# An antibody Fv against a DUF2188 domain

The target is a DUF2188 domain-containing protein from unclassified Betaproteobacteria, possibly one domain of a longer chain. The site spans several strands and their adjoining loops. None of these binders has been made or tested: all structures and binding outcomes are computed.

Target sequence: MAGSAPLLSVAPTKDGVWQVNERGPSRMAVAYFPSKWGAMRHAVRVAKAKRRCRVAVLEDDGRVRLSRDYDNPDPSEVEIP

Starting design: VH: QVQLQQPGAELVKPGASVKLSCKASGYSFTGYYMNWVKQRPGQGLEWIGNIYPLFGSTHYNEKFKNKATLTVDTSSSTAYMQLSSLTSDDSAVYYCANGNGGLDYWGQGTLVTVSA VL: DIVMTQAAPSVPVTPGESVSISCRSSKSLLHSSGLTLLYWFLQRPGQSPQLLIYRASKRNSGVPDRFSGSGSGTAFTLRISRVEAEDVGVYYCLQDLELPFTFGAGTKLELK

The predicted pose of the binder on its target:
Amino acid sequence: MAGSAPLLSVAPTKDGVWQVNERGPSRMAVAYFPSKWGAMRHAVRVAKAKRRCRVAVLEDDGRVRLSRDYDNPDPSEVEIP
Amino acid sequence: QVQLQQPGAELVKPGASVKLSCKASGYSFTGYYMNWVKQRPGQGLEWIGNIYPLFGSTHYNEKFKNKATLTVDTSSSTAYMQLSSLTSDDSAVYYCANGNGGLDYWGQGTLVTVSA
Amino acid sequence: DIVMTQAAPSVPVTPGESVSISCRSSKSLLHSSGLTLLYWFLQRPGQSPQLLIYRASKRNSGVPDRFSGSGSGTAFTLRISRVEAEDVGVYYCLQDLELPFTFGAGTKLELK
Repeated sequence: MAGSAPLLSVAPTKDGVWQVNERGPSRMAVAYFPSKWGAMRHAVRVAKAKRRCRVAVLEDDGRVRLSRDYDNPDPSEVEIP
Repeated sequence: QVQLQQPGAELVKPGASVKLSCKASGYSFTGYYMNWVKQRPGQGLEWIGNIYPLFGSTHYNEKFKNKATLTVDTSSSTAYMQLSSLTSDDSAVYYCANGNGGLDYWGQGTLVTVSA
Repeated sequence: DIVMTQAAPSVPVTPGESVSISCRSSKSLLHSSGLTLLYWFLQRPGQSPQLLIYRASKRNSGVPDRFSGSGSGTAFTLRISRVEAEDVGVYYCLQDLELPFTFGAGTKLELK
């Protein structure tokens, strides 16, 4: 079976505007950002708030350029020596 | 160039179901929402819902939540809409449309006629 | 649901004249990104809708410059200068700010 499906996508739209889409139901249709880096910053922030999250970054034609996995263990589970 | 190919017509009986297809080409299918729009004869446009092929995630207009089911087959770059429990109110042209910040590209539409 | 209102169901026009088509939304279409999520479509007789204007004021690729969009917030206008016979059809506005996406009822541009 394939690994986990992405939970977030970061994709370009017209005129240098980017969107971030999250798997699952949403009350708002699209999160828009005026730059790729703003969109990426937002996606990484959301991904780091989740226990596990795969982020797909897309090309202009909709093809997945790369995927990144975030595994963020609960800080309360970390033991300090 | 982006193309969305839909069959031209479907003739179906009341109470049956129909599965409409929309075959995409000229772009990578997975990264853009595919939308479905209804237009009754002589009437305006009504958004049914959409699907994001990368996730398989759907959004439905509440009006169509119990009528339409949206799916995709990413291996064939084809989106589907199944319409269930057909009545004469379902007779319409159904469009698929996609785009990267609007409905840039439209299929030619499938005319569904529900007739006893 | 955001209600999109096109008050005029039809507008008669003579080729060469200029015309404006109005659309109002029940809620501001200004997104937090600064984009205004309003779109204009033309459906010519027997054809699929085609995108004319996106984000309130930007012409889609291949759309002649006699088409222009303006407006903000809740009030929007499509202007067509020097109307040509091929411009006849039904014009729709659309919002994609909130689900469900909603169209106006359409304004039919007819030759006198």

HC and LC mark the binder's heavy and light chains; residues without either label are the target's. Numbering is sequential along each chain. Each round modifies the working design, the best so far, and is compared with it.

## Round 1

HC L54→W with LC R55→Y is predicted to leave the binder holding the target far less tightly. HC L54, in CDR-H2, only grazes the target, while LC R55, in CDR-L2, hydrogen-bonds to the K14 backbone and rests on V17. The variant has no reliable pose, so added bulk and lost charge remain possible explanations.

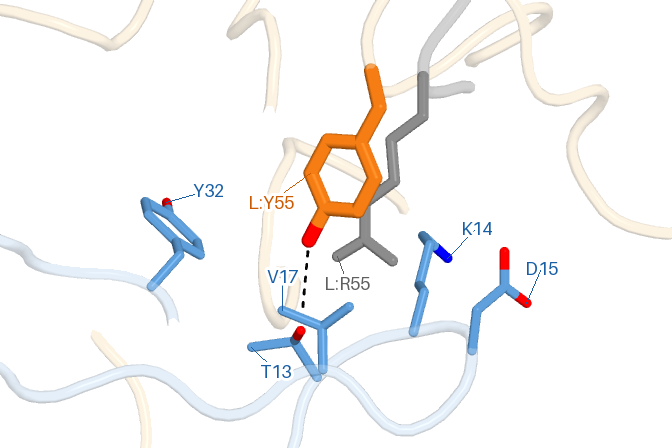
LC R55→Y near target K14, D15 and V17, with the old side chain gray, the new one orange and target residues blue. Here and below, any dashes link polar atoms that lie close in one sampled model; a bond that most other predictions lack is treated as absent in the text.

## Round 2

The predicted effect of HC L54→R with LC Y54→F is much weaker binding. LC Y54, a framework residue, lies against K14 and D15 and hydrogen-bonds to D15. Phenylalanine lacks its hydroxyl, and arginine brings charge near target L58 and V64. With no dependable pose, neither can be singled out.

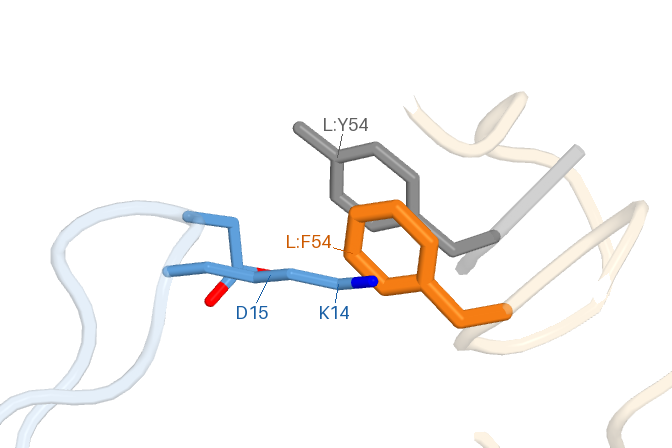
LC Y54→F beside target K14 and D15.

## Round 3

As for HC Y33→P, HC H59→S and LC R55→K, the binder is predicted to end up binding far worse. The HC residues, in CDR-H1 and CDR-H2, make only glancing contacts. Lysine keeps arginine's charge but not its shape, and proline may distort CDR-H1. The pose is too uncertain to say more.

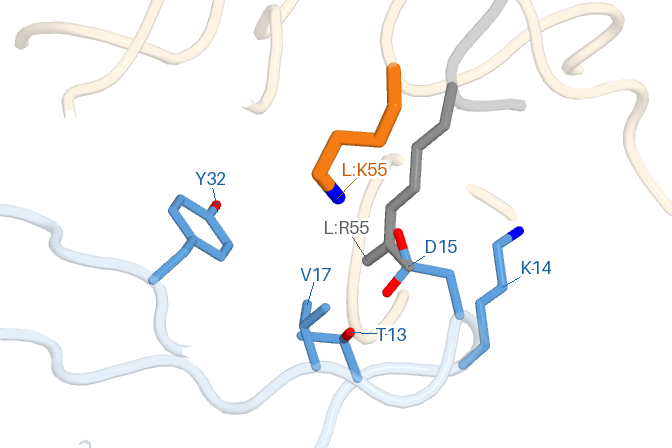
LC R55→K near target K14, D15 and V17.

## Round 4

With HC Y32→F and LC N60→E, the binder is predicted to associate more readily. HC F32, in CDR-H1, gives up a hydrogen bond to the D60 backbone and lies against D61 and G62. In CDR-L2, LC E60 turns a hydrogen bond with K14 into a salt bridge. Charge pairing plausibly helps, though neither change is isolated. Both carry forward.

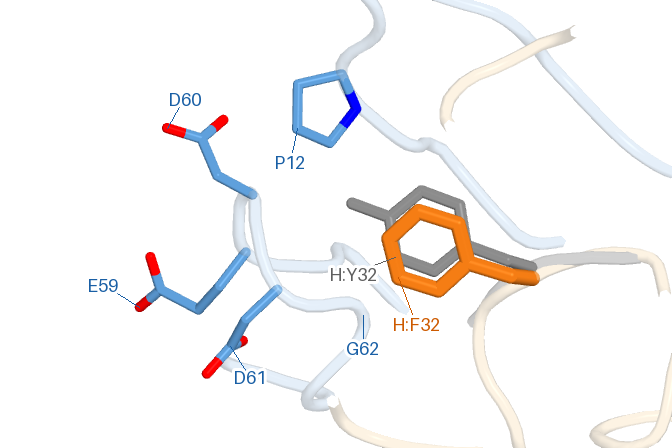
HC Y32→F beside target D60, D61 and G62.

## Round 5

HC G31→E with LC L99→P is expected to loosen binding greatly. HC G31, in CDR-H1, brushes L58 and G62; LC L99, in CDR-L3, brushes S26 and M28. Glutamate near an acidic target loop and proline within a binding loop could each be costly, but no trustworthy pose emerges.

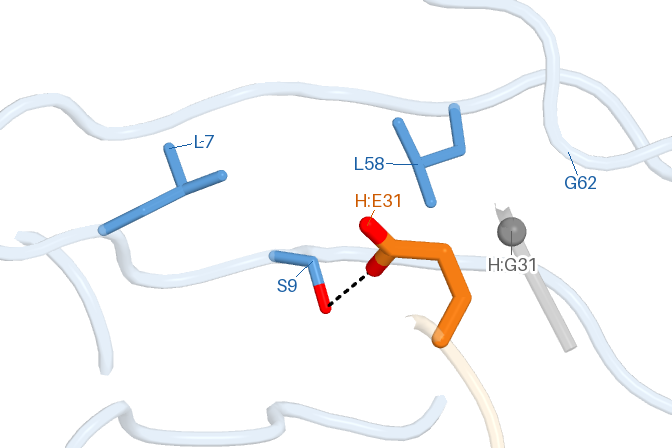
HC G31→E near target L58 and G62.

## Round 6

The computed effect of HC T30→L, HC S57→N and HC N100→I is weaker binding. HC position 30 makes no lasting contact either way. HC N57, in CDR-H2, keeps serine's backbone bond to G24 and adds one to E22. However, HC I100, in CDR-H3, eases off T13, and HC S28 loses its backbone bond to D61. These losses may outweigh the gain.

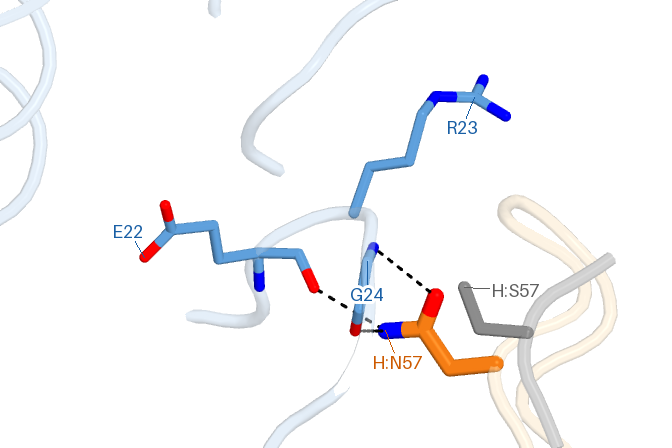
HC S57→N beside target E22, R23 and G24.

## Round 7

As for HC S28→T, HC F32→L and LC R55→G, predicted binding is far worse. The HC residues both meet the D61–G62 loop, while glycine removes the LC side chain that reaches K14 and V17. No credible pose is available to separate their effects.

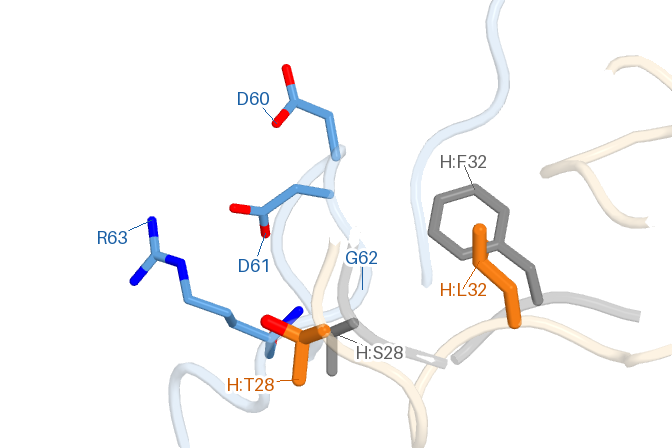
HC S28→T and HC F32→L near target D60 through R63.

## Round 8

With HC Y33→K, HC F55→Y and LC Y54→D, the binder is expected to associate far less readily. HC Y33 rests on N21, and HC F55, in CDR-H2, nestles between P6–S9 and N21–R23. A hydroxyl may fit poorly there, and aspartate at LC 54 could repel D15. The variant's pose is unresolved.

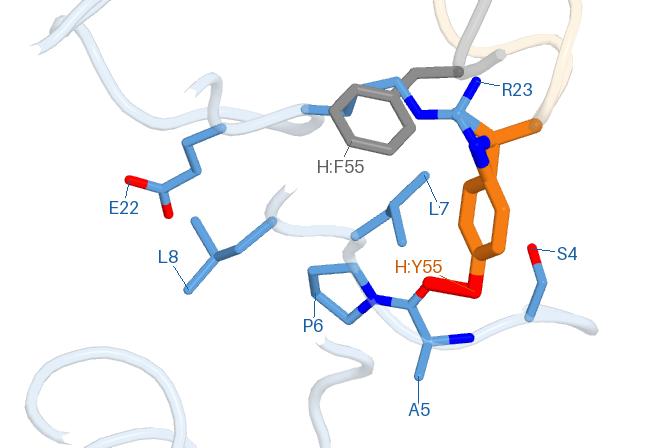
HC F55→Y near target P6, L7, L8, E22 and R23.

## Round 9

HC F55→Y with HC S57→L leaves modelled binding much looser. Leucine lacks the hydroxyl of HC S57, which bonds to the G24 backbone. Again no reliable pose forms, and the recurrence of tyrosine casts suspicion on it without isolating it.

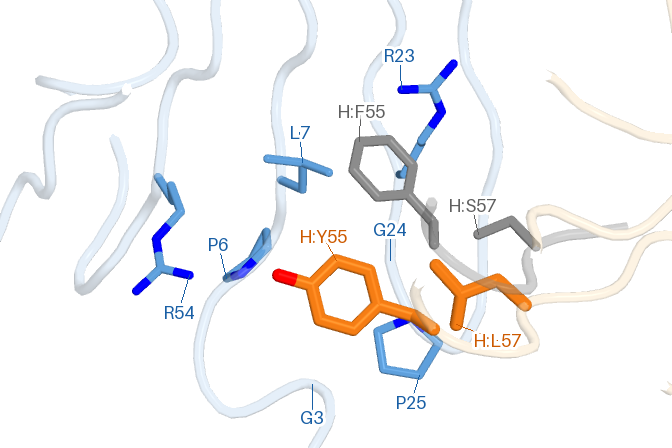
HC F55→Y and HC S57→L near target P6, L7, R23 and G24.

## Round 10

The expected effect of HC Y27→F, HC Y33→W and LC S33→G is binding neither stronger nor weaker. HC position 27 still only skims D61. HC W33 adds a hydrogen bond to N21 and contact with V30, while LC G33, in CDR-L1, relaxes serine's contact with target Y32. Gain and loss may cancel, and the working design stays.

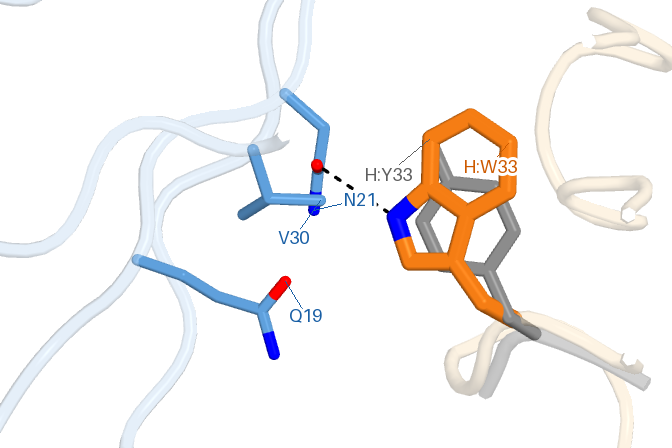
HC Y33→W beside target Q19, N21 and V30.

## Round 11

As for HC Y33→H with LC S33→R, the binder is predicted to end up binding better. HC H33 sits more lightly on N21 than tyrosine does. LC R33 trades contact with target Y32 for F33 and P34, where its long side chain can cover nonpolar surface. That reach may explain the gain; both changes are kept.

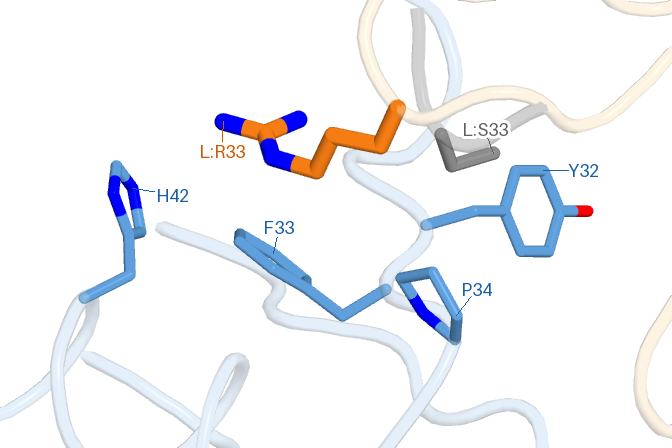
LC S33→R beside target Y32, F33 and P34.

## Round 12

With HC F55→M, LC R55→F and LC F101→L, predicted association is far poorer. HC M55 occupies much the same site but loses P6 and a backbone bond to R23. LC F55 touches V17 and target Y32 but forfeits the K14 hydrogen bond and a salt bridge with D15. LC L101, in CDR-L3, nearly leaves A29. Nonpolar contact apparently fails to compensate.

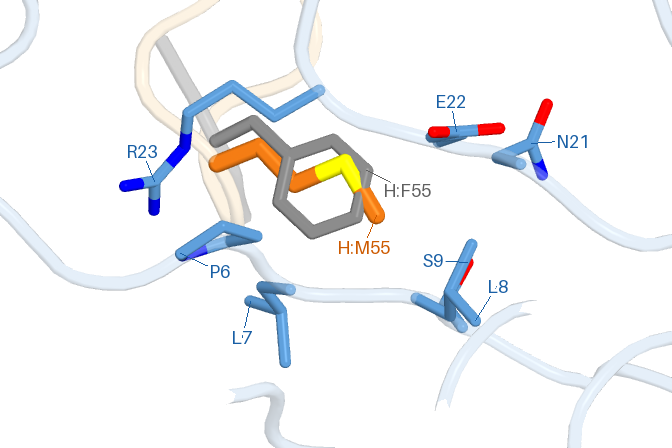
HC F55→M among target P6 through S9 and N21 through R23.

## Round 13

HC S28→G with HC Y52→R is predicted to leave the target far less tightly held. HC G28 retains the D61 backbone bond but loses G62 and R63. HC R52, in CDR-H2, still hydrogen-bonds to S9 but lacks the ring's close fit against S9 and N21. Both bonds survive, suggesting that the surrounding packing matters.

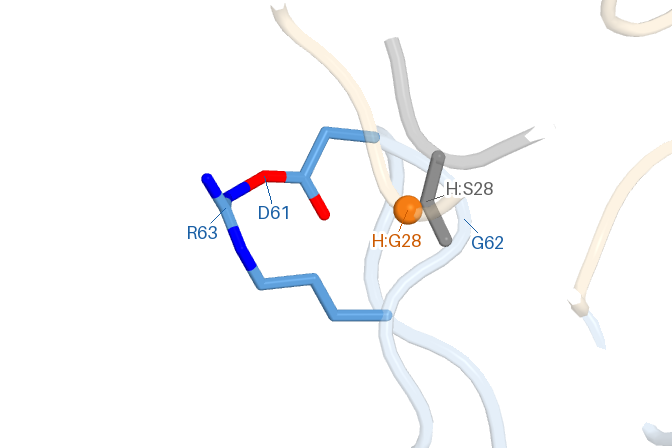
HC S28→G beside target D61, G62 and R63.

## Round 14

The predicted effect of LC L97→I with LC E98→F is weaker binding. Neither new CDR-L3 residue holds a contact, and previously only LC L97 grazed M28 and A29. The cost may be indirect: LC D96 loses its hydrogen bond to target Y32, and LC R55 its bond to K14.

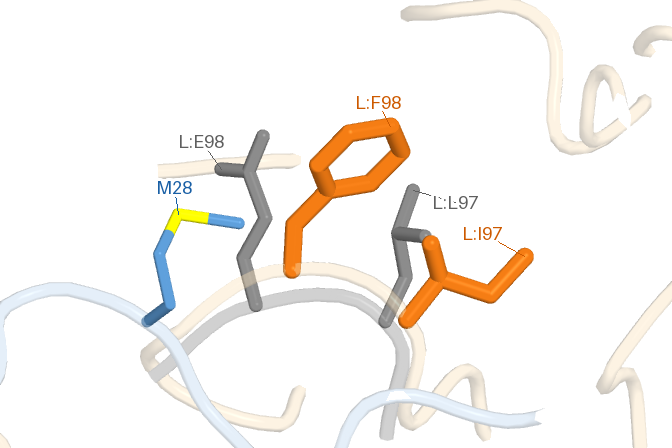
LC L97→I and LC E98→F near target M28.

## Round 15

As for HC F32→L, LC Y54→M and LC L99→F, predicted binding is better. HC L32 eases off D61 and G62. LC M54 still lies against K14 and D15, without tyrosine's hydrogen bond. LC F99 exchanges packing on M28 and A29 for a backbone bond with M28 and contact with V30. This seating may offset the lost salt bridge between HC D104 and K14. All three carry forward.

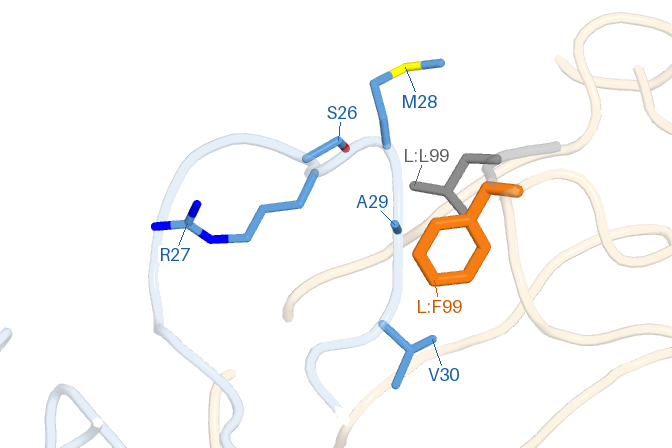
LC L99→F beside target M28, A29 and V30.

## Round 16

With LC R33→F, LC L35→M and LC L37→K, all in CDR-L1, the binder is expected to associate far less readily. LC F33 touches target Y32–P34 but drops arginine's bond to the Y32 backbone, and LC M35 loses F33 and P34. LC K37 gains a hydrogen bond to target Y32 as LC D96 loses one. Burying lysine where leucine packed may be costly.

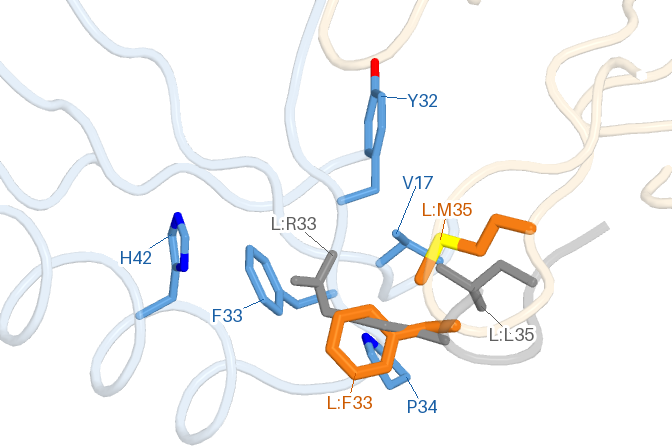
LC L35→M and LC R33→F beside target V17, Y32, F33 and P34.

## Round 17

HC L32→Y, HC H33→Y and LC F99→L leave computed binding much looser. Although these restore starting residues, HC Y32 now faces A11, P12 and Q19, and HC S28 loses its D61 bond. HC Y33 presses on N21 and V30, while LC L99 touches R27–A29 without the M28 backbone bond. The lost backbone pairings may be responsible.

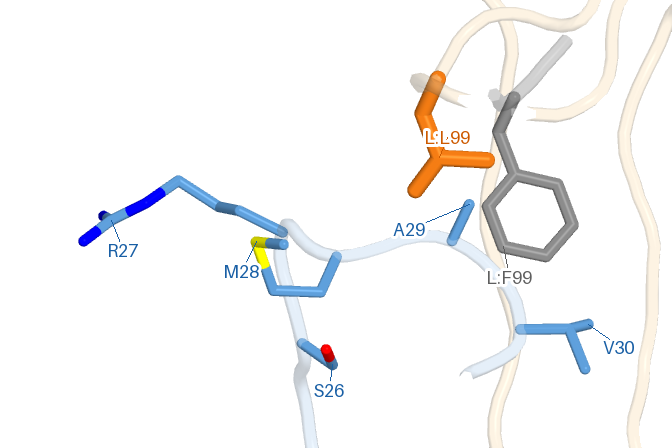
LC F99→L beside target R27, M28 and A29.

## What the target wants

The best design comes from round 15, with a confidently modelled interface and predicted binding far better than the start. It carries HC Y32→L, HC Y33→H, LC S33→R, LC Y54→M, LC N60→E and LC L99→F.

Final design: VH: QVQLQQPGAELVKPGASVKLSCKASGYSFTGLHMNWVKQRPGQGLEWIGNIYPLFGSTHYNEKFKNKATLTVDTSSSTAYMQLSSLTSDDSAVYYCANGNGGLDYWGQGTLVTVSA VL: DIVMTQAAPSVPVTPGESVSISCRSSKSLLHSRGLTLLYWFLQRPGQSPQLLIMRASKRESGVPDRFSGSGSGTAFTLRISRVEAEDVGVYYCLQDLEFPFTFGAGTKLELK

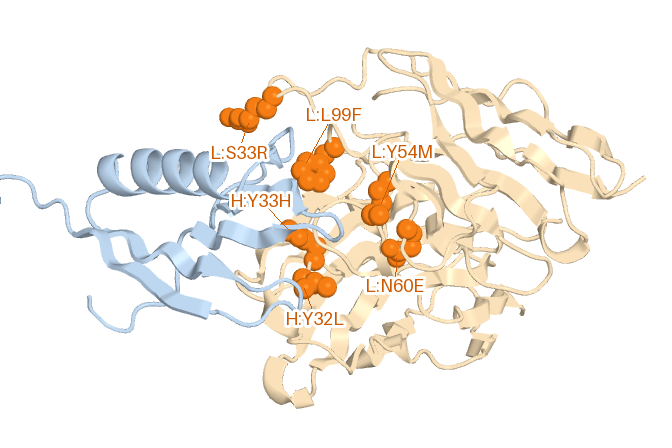
The final complex, with the target pale blue, the binder pale orange and side chains that differ from the start as orange spheres.

The predictions favor aromatic packing from CDR-H2: HC F55 between P6–S9 and N21–R23, and HC Y52 against S9 and N21. They favor complementary charges at the K14–D15 loop, with LC E60 meeting the lysine and LC R55 the aspartate. Around target Y32–P34, they favor LC L35 and LC L37 for nonpolar contact, LC R33 for reach and LC D96 for a hydrogen bond. At the edges, HC S28 and LC F99 pair with the backbones of D61 and M28.

The predictions argue against replacing LC R55 or HC F55, even conservatively, and against proline at HC 33 or LC 99 or added charge at HC 52 or LC 37. Because every change comes with others, these preferences are inferences from combinations.